# Side-chain replacements in an antibody Fv modelled against a DUF7344 protein

The target was a DUF7344 domain-containing protein from Natrialbaceae.

Target sequence: MSNVPSESSKNGSDTVDTALEALSHVHRFQLLQSLCEEDPQEAVIASVTDSVERGRDVKSVQIELYHLHLPKLEEAGFIEWEREHDQVSKGPNFDTIEKLLERLSEGRNRELLFN

Starting Fv, with heavy (HC) and light (LC) chains each numbered sequentially: VH: EVQLVESGGGLVQPGGSLRLSCEASEINFEYYWYNWVRQAPGKGLEWVSIIDVDGDTNYADSVKGRFTISRDNSKNTMYLQMNSLRAEDTAVYYCARKNLSVGRLFWGQGTLVTVSS VL: QSVLTQPPSVSAAPGQKVTISCSGSSSNAGAYGVSWYQQLPGTAPKLLIYDNNKRPSGIPDRFSGSKSGTSATLGITGLQTGDEADYYCGTHDLSRRRSVFGGGTKLTVL

Predicted starting complex, target first:
Amino acid sequence: MSNVPSESSKNGSDTVDTALEALSHVHRFQLLQSLCEEDPQEAVIASVTDSVERGRDVKSVQIELYHLHLPKLEEAGFIEWEREHDQVSKGPNFDTIEKLLERLSEGRNRELLFN
Amino acid sequence: EVQLVESGGGLVQPGGSLRLSCEASEINFEYYWYNWVRQAPGKGLEWVSIIDVDGDTNYADSVKGRFTISRDNSKNTMYLQMNSLRAEDTAVYYCARKNLSVGRLFWGQGTLVTVSS
Amino acid sequence: QSVLTQPPSVSAAPGQKVTISCSGSSSNAGAYGVSWYQQLPGTAPKLLIYDNNKRPSGIPDRFSGSKSGTSATLGITGLQTGDEADYYCGTHDLSRRRSVFGGGTKLTVL
């Protein structure tokens, strides 16, 4: 039998691991970071920041954002995704994201994660 | 909610030209896809053209080679340059913007183009 | 020729119920959410239903939508004379890579 964490442990290491995984993709990282500065915002804003530098067309980034990243972040409770108005806002579990982003900026670890 | 305002419609002779404009009241204009949709008197809605976030365009067969869609992100404005106009191009022209989450369209009030001698 | 097929007209008396069909294909209504638009005489189209069955704020619940396979249906109950309008379905089409519409249905309230 495996040791599956109980519901009482979901705010512990499980939540931190889920948040680190959410932050491990550049477009998810950028959206979550931008929500620290502006909440709510239009969901589309996360689609453009790096696509030009990589030579990717922006419509391909938009497809990944709307089909992969937004659903993933919503399922984990890091965002609220209001589809009628195409908006995102901080979700009920966003505090874990904020705490991790603060610690990464204090140690300059942000550059190490993505450089 | 986005507000879209079309302008530039009017009366023109066959073979003439007009340029339509659509000004959008939204911060993130440059990230969205914009359409022209037209409606001839007493007829249904006809998709005319699209310009996407990368500036790639597509046109209905009935207007290919005569109409050109473009955008100016610094002015939050989309354009439709209409050349070699024909009587069958007479319609109300609507600007429309897609909601990327669910695929509905936001519409302007439209601008009337009449092609008549 | 509209990409999506609607009946050209329907009619019913005030207080009655009517349905309007929208028939598409696997590349459009079978793959994407269907929206419905009301166009009152002399006005721009107005959204009634999005994503098959969802109502935006301000649309009364006597308007409803559903989809089965590649066909969508708009339902209107408690018909009022103010419901007399043209009704269009619309969706995205994968193979055409654009929006597609039905030909419209004229609703007459008699």
């Amino acid at each position: 039998m495996s040791n599956v964490p109980s519901e009482s442990s979901k705010n512990g290491s499980d939540t931190v691991d889920t948040a680190l995984e959410a932050l491990s993709h550049v477009h998810r990282f950028q959206l979550l970071q931008s929500l620290c500065e502006e909440d709510p915002q239009e969901a589309v804003i996360a689609s453009v920041t790096d696509s030009v530098e990589r030579g990717r067309d922006v419509k391909s980034v938009q497809i990944e954002l709307y089909h992969l990243h937004l659903p993933k972040l919503e399922e984990a409770g890091f965002i609220e995704w209001e589809r009628e108005h195409d908006q995102v806002s901080k979700g009920p579990n966003f505090d874990t994201i904020e705490k991790l982003l603060e610690r990464l900026s204090e140690g300059r670890n942000r550059e190490l994660l993505f450089n | 909610e986005v507000q879209l305002v079309e302008s530039g419609g009017g009366l023109v002779q066959p073979g003439g030209s007009l340029r339509l404009s659509c000004e959008a009241s939204e911060i993130n204009f440059e990230y969205y896809w914009y359409n022209w949709v037209r409606q001839a008197p007493g007829k249904g809605l006809e998709w005319v053209s699209i310009i996407d976030v990368d500036g790639d365009t597509n046109y209905a067969d009935s207007v290919k080679g005569r109409f050109t869609i473009s955008r100016d992100n610094s002015k939050n404005t989309m354009y439709l340059q209409m050349n070699s106009l024909r009587a069958e191009d007479t319609a109300v022209y609507y600007c429309a913007r897609k909601n990327l989450s669910v695929g509905r369209l936001f519409w302007g009030q439209g601008t009337l183009v009449t092609v008549s001698s | 020729q509209s990409v999506l097929t609607q009946p050209p007209s329907v009619s019913a008396a005030p207080g009655q119920k009517v349905t309007i069909s929208c028939s598409g294909s696997s590349s459009n209504a079978g793959a994407y959410g269907v929206s419905w638009y009301q166009q009152l005489p002399g006005t721009a189209p107005k959204l009634l239903i999005y994503d098959n069955n969802k109502r935006p704020s301000g649309i009364p619940d006597r308007f409803s939508g559903s989809k089965s396979g590649t066909s969508a249906t708009l339902g209107i109950t408690g018909l009022q004379t103010g419901d007399e309008a043209d009704y269009y379905c619309g969706t995205h089409d994968l193979s055409r890579r654009r929006s597609v519409f039905g030909g419209g249905t004229k609703l007459t309230v008699l």

All structures and reported effects were computed predictions, not measurements.

## 1. HC D54F

HC Asp54, in CDR-H2, packed against target Asp57 and Val58, despite sharing the charge of the former. It also hydrogen-bonded to the backbone of Val58 and Lys59 and formed a salt bridge with Lys59.

With D54F, the predicted interface was far worse than that of the incumbent, the starting Fv. The complex could not be modelled reliably. Phenylalanine can make none of those polar bonds, which this version of the interface may have needed.

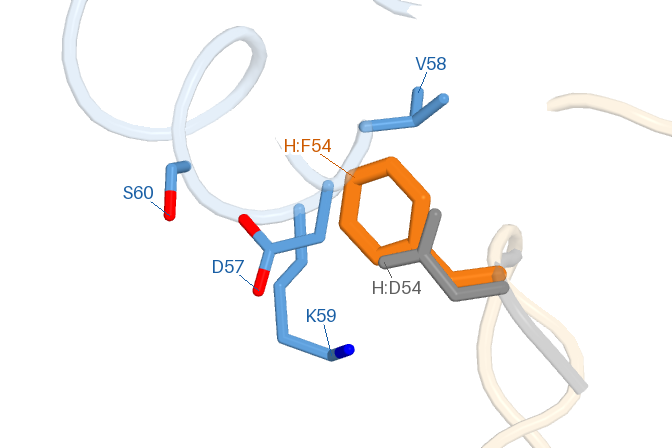
HC D54F laid onto the earlier pose near target Asp57, Val58 and Lys59, with the old side chain gray, the new one orange and target residues blue. Only one of the repeated predictions is pictured each time, with dashes for its possible hydrogen bonds; the description keeps to bonds found in a majority of the models.

## 2. HC D54E

This replacement lengthened HC Asp54 by one methylene, keeping the carboxylate that had engaged target Lys59 and the adjacent backbone.

D54E was expected to weaken binding greatly, and the starting Fv remained the incumbent. No dependable pose emerged. Charge alone was evidently insufficient, and the shorter reach of aspartate probably suited the backbone hydrogen bonds in this arrangement.

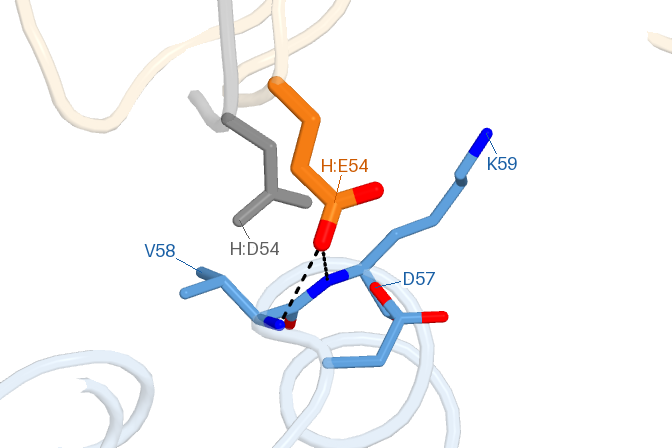
HC D54E beside target Asp57, Val58 and Lys59.

## 3. LC N28S + R97S

Neither LC Asn28 in CDR-L1 nor LC Arg97 in CDR-L3 made persistent contact with the target.

The predicted effect on binding was favorable, and the design became the incumbent. LC Ser28 stayed out of contact, whereas LC Ser97 hydrogen-bonded to target Lys59. HC Asn28 gained packing on target Ile45, and HC Asn99 and Ser101 added contacts with target Asp86. HC Asp54 and Asp56 lost their salt bridges to Lys59, and HC Tyr32 its hydrogen bond to Asp86. Exchanging a positive side chain for a small hydroxyl near a lysine plausibly helped, although neither replacement was tested alone.

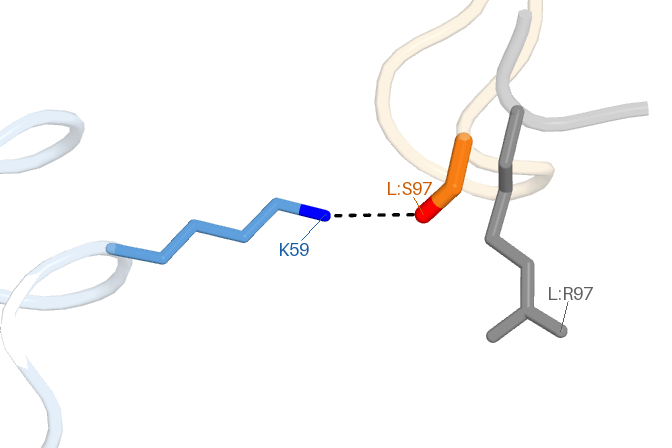
LC R97S beside target Lys59.

## 4. HC W33Y + LC H92D

HC Trp33, in CDR-H1, lay against target Lys59 and hydrogen-bonded to Gln62 on the same helix. LC His92, in CDR-L3, had no lasting target contact.

The pair gave a modelled interface far poorer than the incumbent's and was not kept. HC Tyr33 only grazed Lys59 and Gln62, and LC Asp92 did not engage. HC Leu100 gained packing on target Val44, but contacts with Val58 and Asp86 were lost. The smaller ring may have fitted poorly in these surroundings, though the added LC charge could also have contributed.

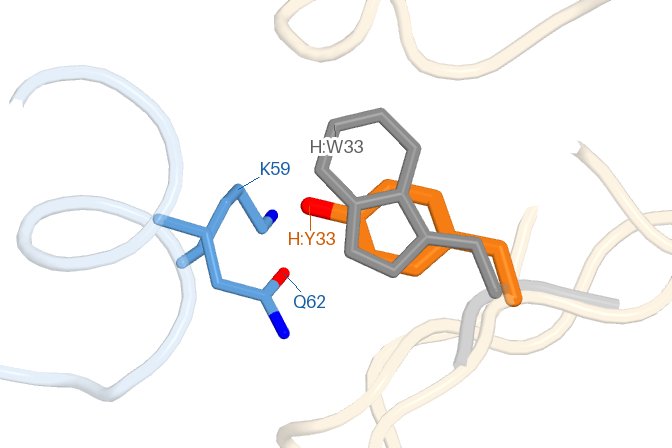
HC W33Y beside target Lys59 and Gln62.

## 5. HC W33Y

Here HC Trp33, the partner of target Lys59 and Gln62, was replaced on its own.

W33Y was expected to weaken binding substantially and was set aside. The tyrosine again scarcely reached either residue. The pose shifted, and HC Asn28, Asp52 and Val53 lost packing on target Ile45, Lys59 and Gln62, respectively. This replacement alone was thus enough for a large loss, probably because the unchanged neighboring residues did not compensate for the missing indole.

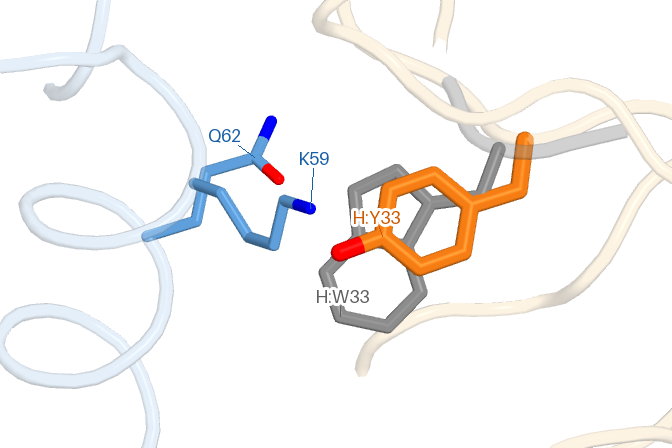
The single replacement HC W33Y near target Lys59 and Gln62.

## 6. HC Y31W + S101G + LC Y32M + S97G

HC Tyr31, in CDR-H1, rested on target Val44 and Val48, and its backbone hydrogen-bonded to Gln62. HC Ser101, in CDR-H3, nestled among target Tyr66, Trp81, Arg83 and Asp86, hydrogen-bonding to Trp81 and Asp86. LC Tyr32 in CDR-L1 touched target His67, and LC Ser97 bonded to Lys59.

The computed effect on binding was strongly unfavorable, so the incumbent stood. In a shifted pose, HC Trp31 kept the backbone bond but traded Val44 for Val58. HC Gly101 merely brushed Tyr66 and Trp81, and both new LC residues were out of contact. Removal of the well-connected Ser101 hydroxyl was a plausible cause, but it could not be separated from the other replacements.

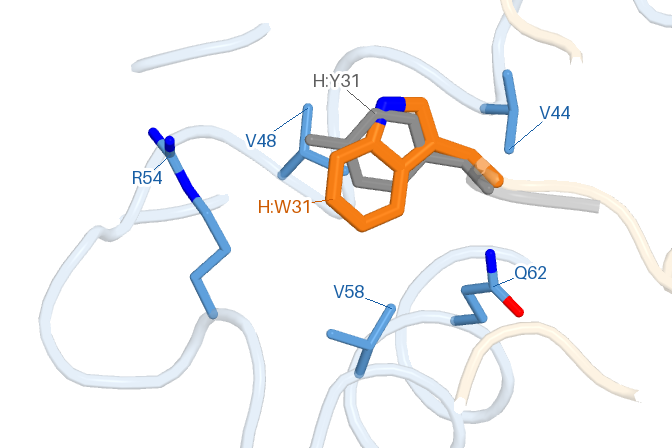
HC Y31W among target Val44, Val48, Val58 and Gln62.

## 7. HC W33Y + V102T

HC Trp33 contacted target Lys59 and Gln62, while HC Val102, in CDR-H3, leaned on Arg83 in a target loop.

The predicted interface fell far below the incumbent's, and the pair was dropped. HC Thr102 preserved the Arg83 contact, but Tyr33 hardly met its partners. The pose moved, costing CDR-H3 contacts with target Tyr66 and Asp86. The resemblance to design 5 pointed to W33Y as the likelier cause.

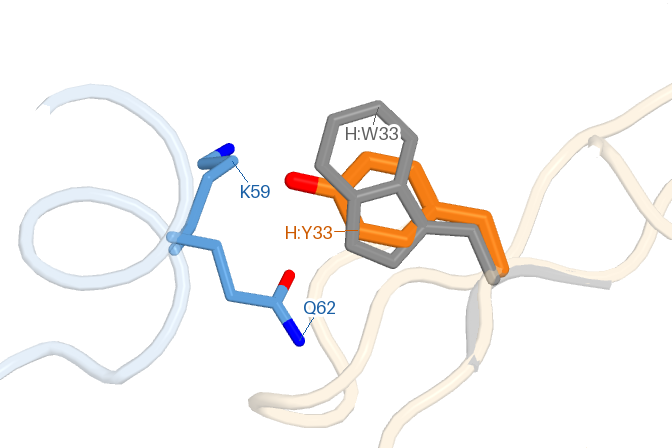
HC W33Y, from the double replacement, near target Lys59 and Gln62.

## 8. HC Y31K + L100I

HC Tyr31 covered target Val44 and Val48 and bonded to Gln62 through its backbone. HC Leu100, in CDR-H3, packed against target Tyr66.

Y31K + L100I was expected to weaken binding sharply and was not carried forward. The model gave no trustworthy pose. Lysine put a charge beside a nonpolar patch, and isoleucine moved the side-chain branch closer to the backbone. Either might have disturbed the fit.

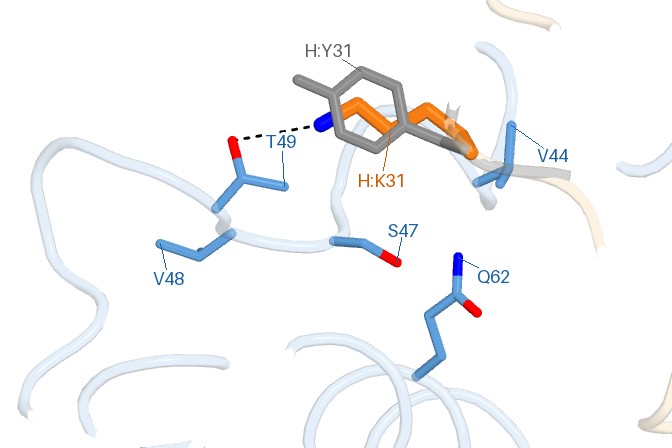
HC Y31K near target Val44, Val48 and Gln62.

## 9. HC S101E + LC S97D

Two serines became acidic: HC Ser101, which hydrogen-bonded to target Trp81 and Asp86 beside Tyr66 and Arg83, and LC Ser97, which bonded to target Lys59.

The predicted effect on binding was highly unfavorable, leaving the incumbent in place. HC Glu101 formed a salt bridge with Arg83 and still packed on Trp81, but lacked the serine's hydrogen bonds. LC Asp97 made only marginal contact with Lys59. Elsewhere, HC Tyr32 switched its hydrogen bond from target Glu42 to Asp86, and LC Lys54 came near the like-charged Arg83. The new salt bridge apparently could not make up for the lost hydroxyl interactions.

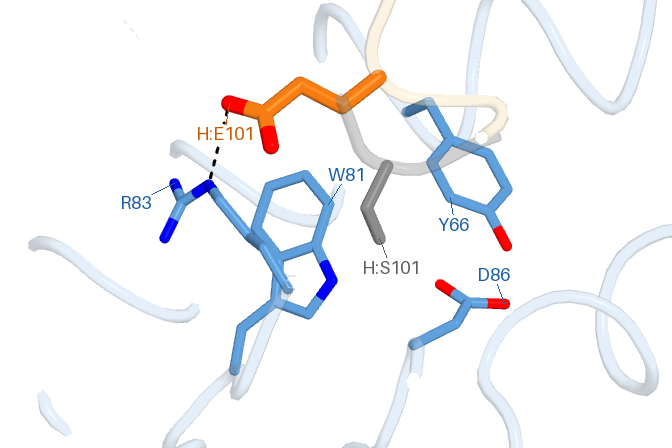
HC S101E among target Tyr66, Trp81, Arg83 and Asp86.

## 10. HC V102T

HC Val102, which packed on target Arg83, was the only residue replaced.

The predicted interface was better than the incumbent's, and V102T was carried forward. Thr102 still packed on Arg83. HC Trp33 gained contact with target Ile63, while HC Asn99 and Ser101 each gave up an interaction with Asp86. Threonine keeps the shape of valine and may better suit a charged loop, but no new hydrogen bond appeared, so the contacts did not fully explain the gain.

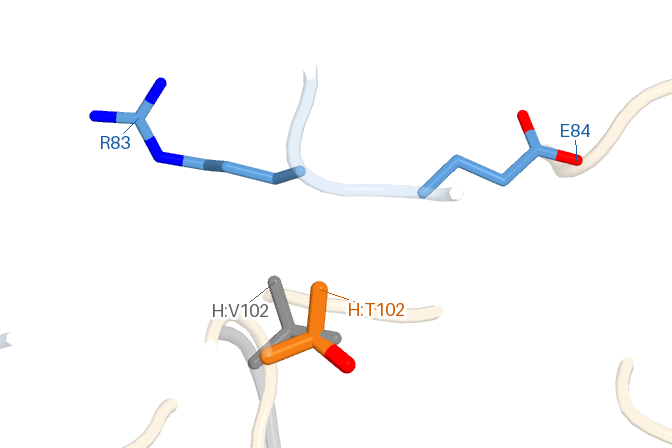
HC V102T beside target Arg83 and Glu84.

## 11. HC Y31K + D54S + LC Y32V + P56A

HC Tyr31 contacted target Val44, Val48 and Gln62. HC Asp54 lay against target Asp57 and Val58 and bonded to the backbone of Val58 and Lys59. LC Tyr32 packed on target His67, and LC Pro56, in CDR-L2, skimmed Glu84.

This combination was expected to weaken binding greatly and was discarded. HC Lys31 retained the tyrosine's contacts and added Ile45, and LC Ala56 remained peripheral. HC Ser54 only hydrogen-bonded to Asp57, and LC Val32 lost His67. Packing on target Ile63 and Tyr66 also diminished. Thinner contact along this helix may have accounted for the decline, with no single replacement isolated.

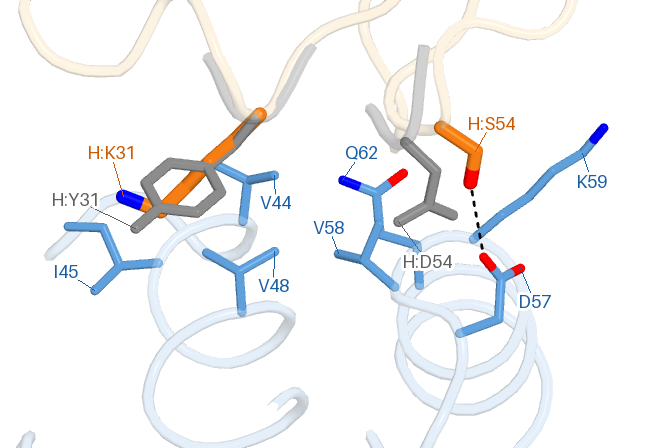
HC Y31K + D54S near target Val44, Ile45, Val48, Asp57, Val58 and Lys59.

## 12. HC N28L + Y31W + LC Y32R + L94T

HC Asn28, in CDR-H1, hydrogen-bonded to target Glu42 and touched Ile45, while HC Tyr31 contacted Val44, Val48 and Gln62. LC Tyr32 packed on target His67, and LC Leu94, in CDR-L3, on Ile63 and His67.

The computed effect on binding was strongly unfavorable, and the incumbent was unchanged. The Fv could not be placed with confidence. Altering CDR-H1 while making both LC contacts more polar may have unsettled two parts of the interface at once.

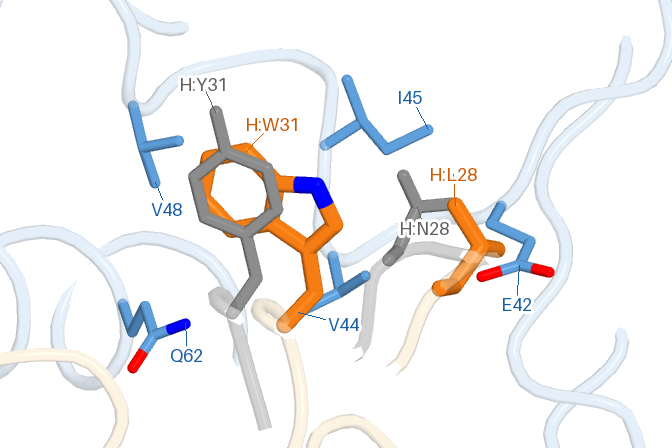
HC Y31W + N28L laid onto the earlier pose near target Glu42, Val44, Ile45, Val48 and Gln62.

## 13. HC W33Y + D54F + R104T + LC L94M

HC Trp33 packed on target Lys59 and Ile63 and bonded to Gln62. HC Asp54 contacted target Asp57 and Val58 and the backbone of Lys59. HC Arg104, in CDR-H3, had no stable contact, and LC Leu94 lay on target Ile63 and His67.

The predicted interface surpassed the incumbent's, and all four replacements were adopted. HC Tyr33 now packed against Gln62 and hydrogen-bonded to it, HC Phe54 rested on Val58, and LC Met94 covered Gln62 and Ile63. HC Thr104 made no steady contact. HC Tyr32, Val53 and Leu100 gained packing on target Glu42, Val48 and Val44, respectively. HC Asn28 lost its bond to Glu42, and HC Tyr31 its Val44 contact and its backbone bond to Gln62.

W33Y and D54F had each fared very poorly alone in earlier backgrounds. Here the replacements may have supported one another in a more hydrophobic fit, with Phe54 also removing the like-charge pairing with Asp57. None could be credited individually.

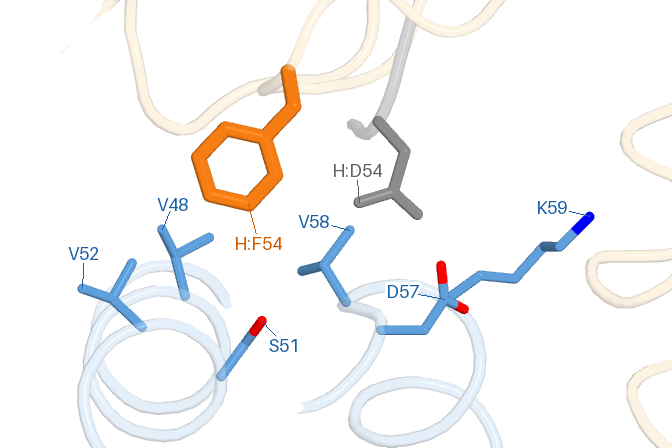
HC D54F near target Val48, Val52, Asp57, Val58 and Lys59.

## 14. HC L100R

HC Leu100 packed among target Val44, Gln62 and Tyr66.

L100R was expected to weaken binding severely and was not retained. No credible pose was obtained. A long, charged side chain was probably ill suited to this largely nonpolar site.

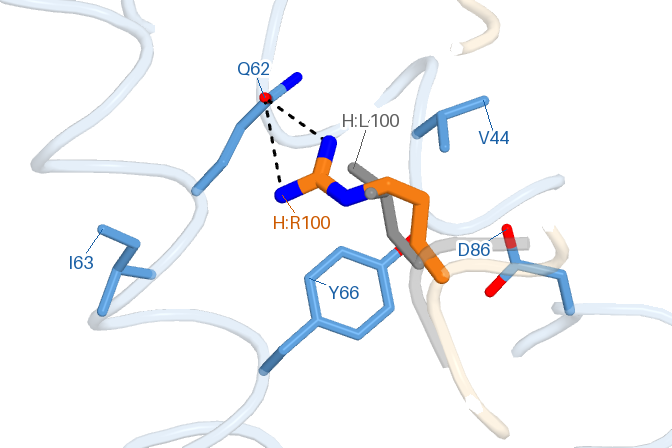
HC L100R among target Val44, Gln62, Ile63, Tyr66 and Asp86.

## The best design and the target's preferences

Design 13 was the best overall, with a confidently modelled interface predicted to be far better than that of the starting Fv. It carried HC W33Y + D54F + V102T + R104T and LC N28S + L94M + R97S.

Final sequence: VH: EVQLVESGGGLVQPGGSLRLSCEASEINFEYYYYNWVRQAPGKGLEWVSIIDVFGDTNYADSVKGRFTISRDNSKNTMYLQMNSLRAEDTAVYYCARKNLSTGTLFWGQGTLVTVSS VL: QSVLTQPPSVSAAPGQKVTISCSGSSSSAGAYGVSWYQQLPGTAPKLLIYDNNKRPSGIPDRFSGSKSGTSATLGITGLQTGDEADYYCGTHDMSRSRSVFGGGTKLTVL

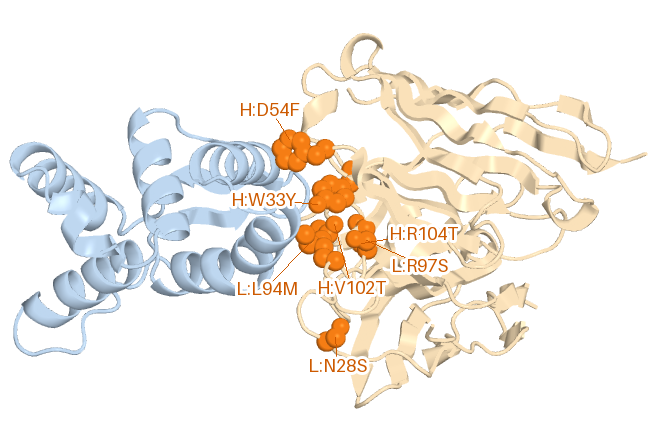
The final complex, with the target pale blue, the binder pale orange and side chains that differ from the start as orange spheres.

The predictions favored aromatic and aliphatic side chains over the target's helical residues. HC Tyr31, Tyr32, Val53 and Phe54 together covered target Val44, Ile45, Val48 and Val58, with Tyr32 also bonding to Glu42. HC Leu100 sat between target Val44 and Tyr66, while LC Met94 and Tyr32 covered Ile63 and His67. Target Gln62 had an aromatic hydrogen-bonding partner at HC 33 in every incumbent.

Around target Trp81 to Asp86, the predictions favored small, neutral, polar residues. HC Ser101 bonded to Trp81 and Asp86, HC Asn99 to the backbone of Arg83 and Glu84, and LC Ser57 to Glu84, while HC Thr102 lay against Arg83. Near target Lys59, the preferred designs had serine at LC 97 and did without the original salt bridges.

The predictions argued against arginine at HC 100 and, less directly, against combinations that replaced HC Tyr31, HC Ser101 or LC Tyr32. They also disfavored isolated replacements at HC 33 or 54, where tyrosine and phenylalanine were accepted only together and alongside other changes.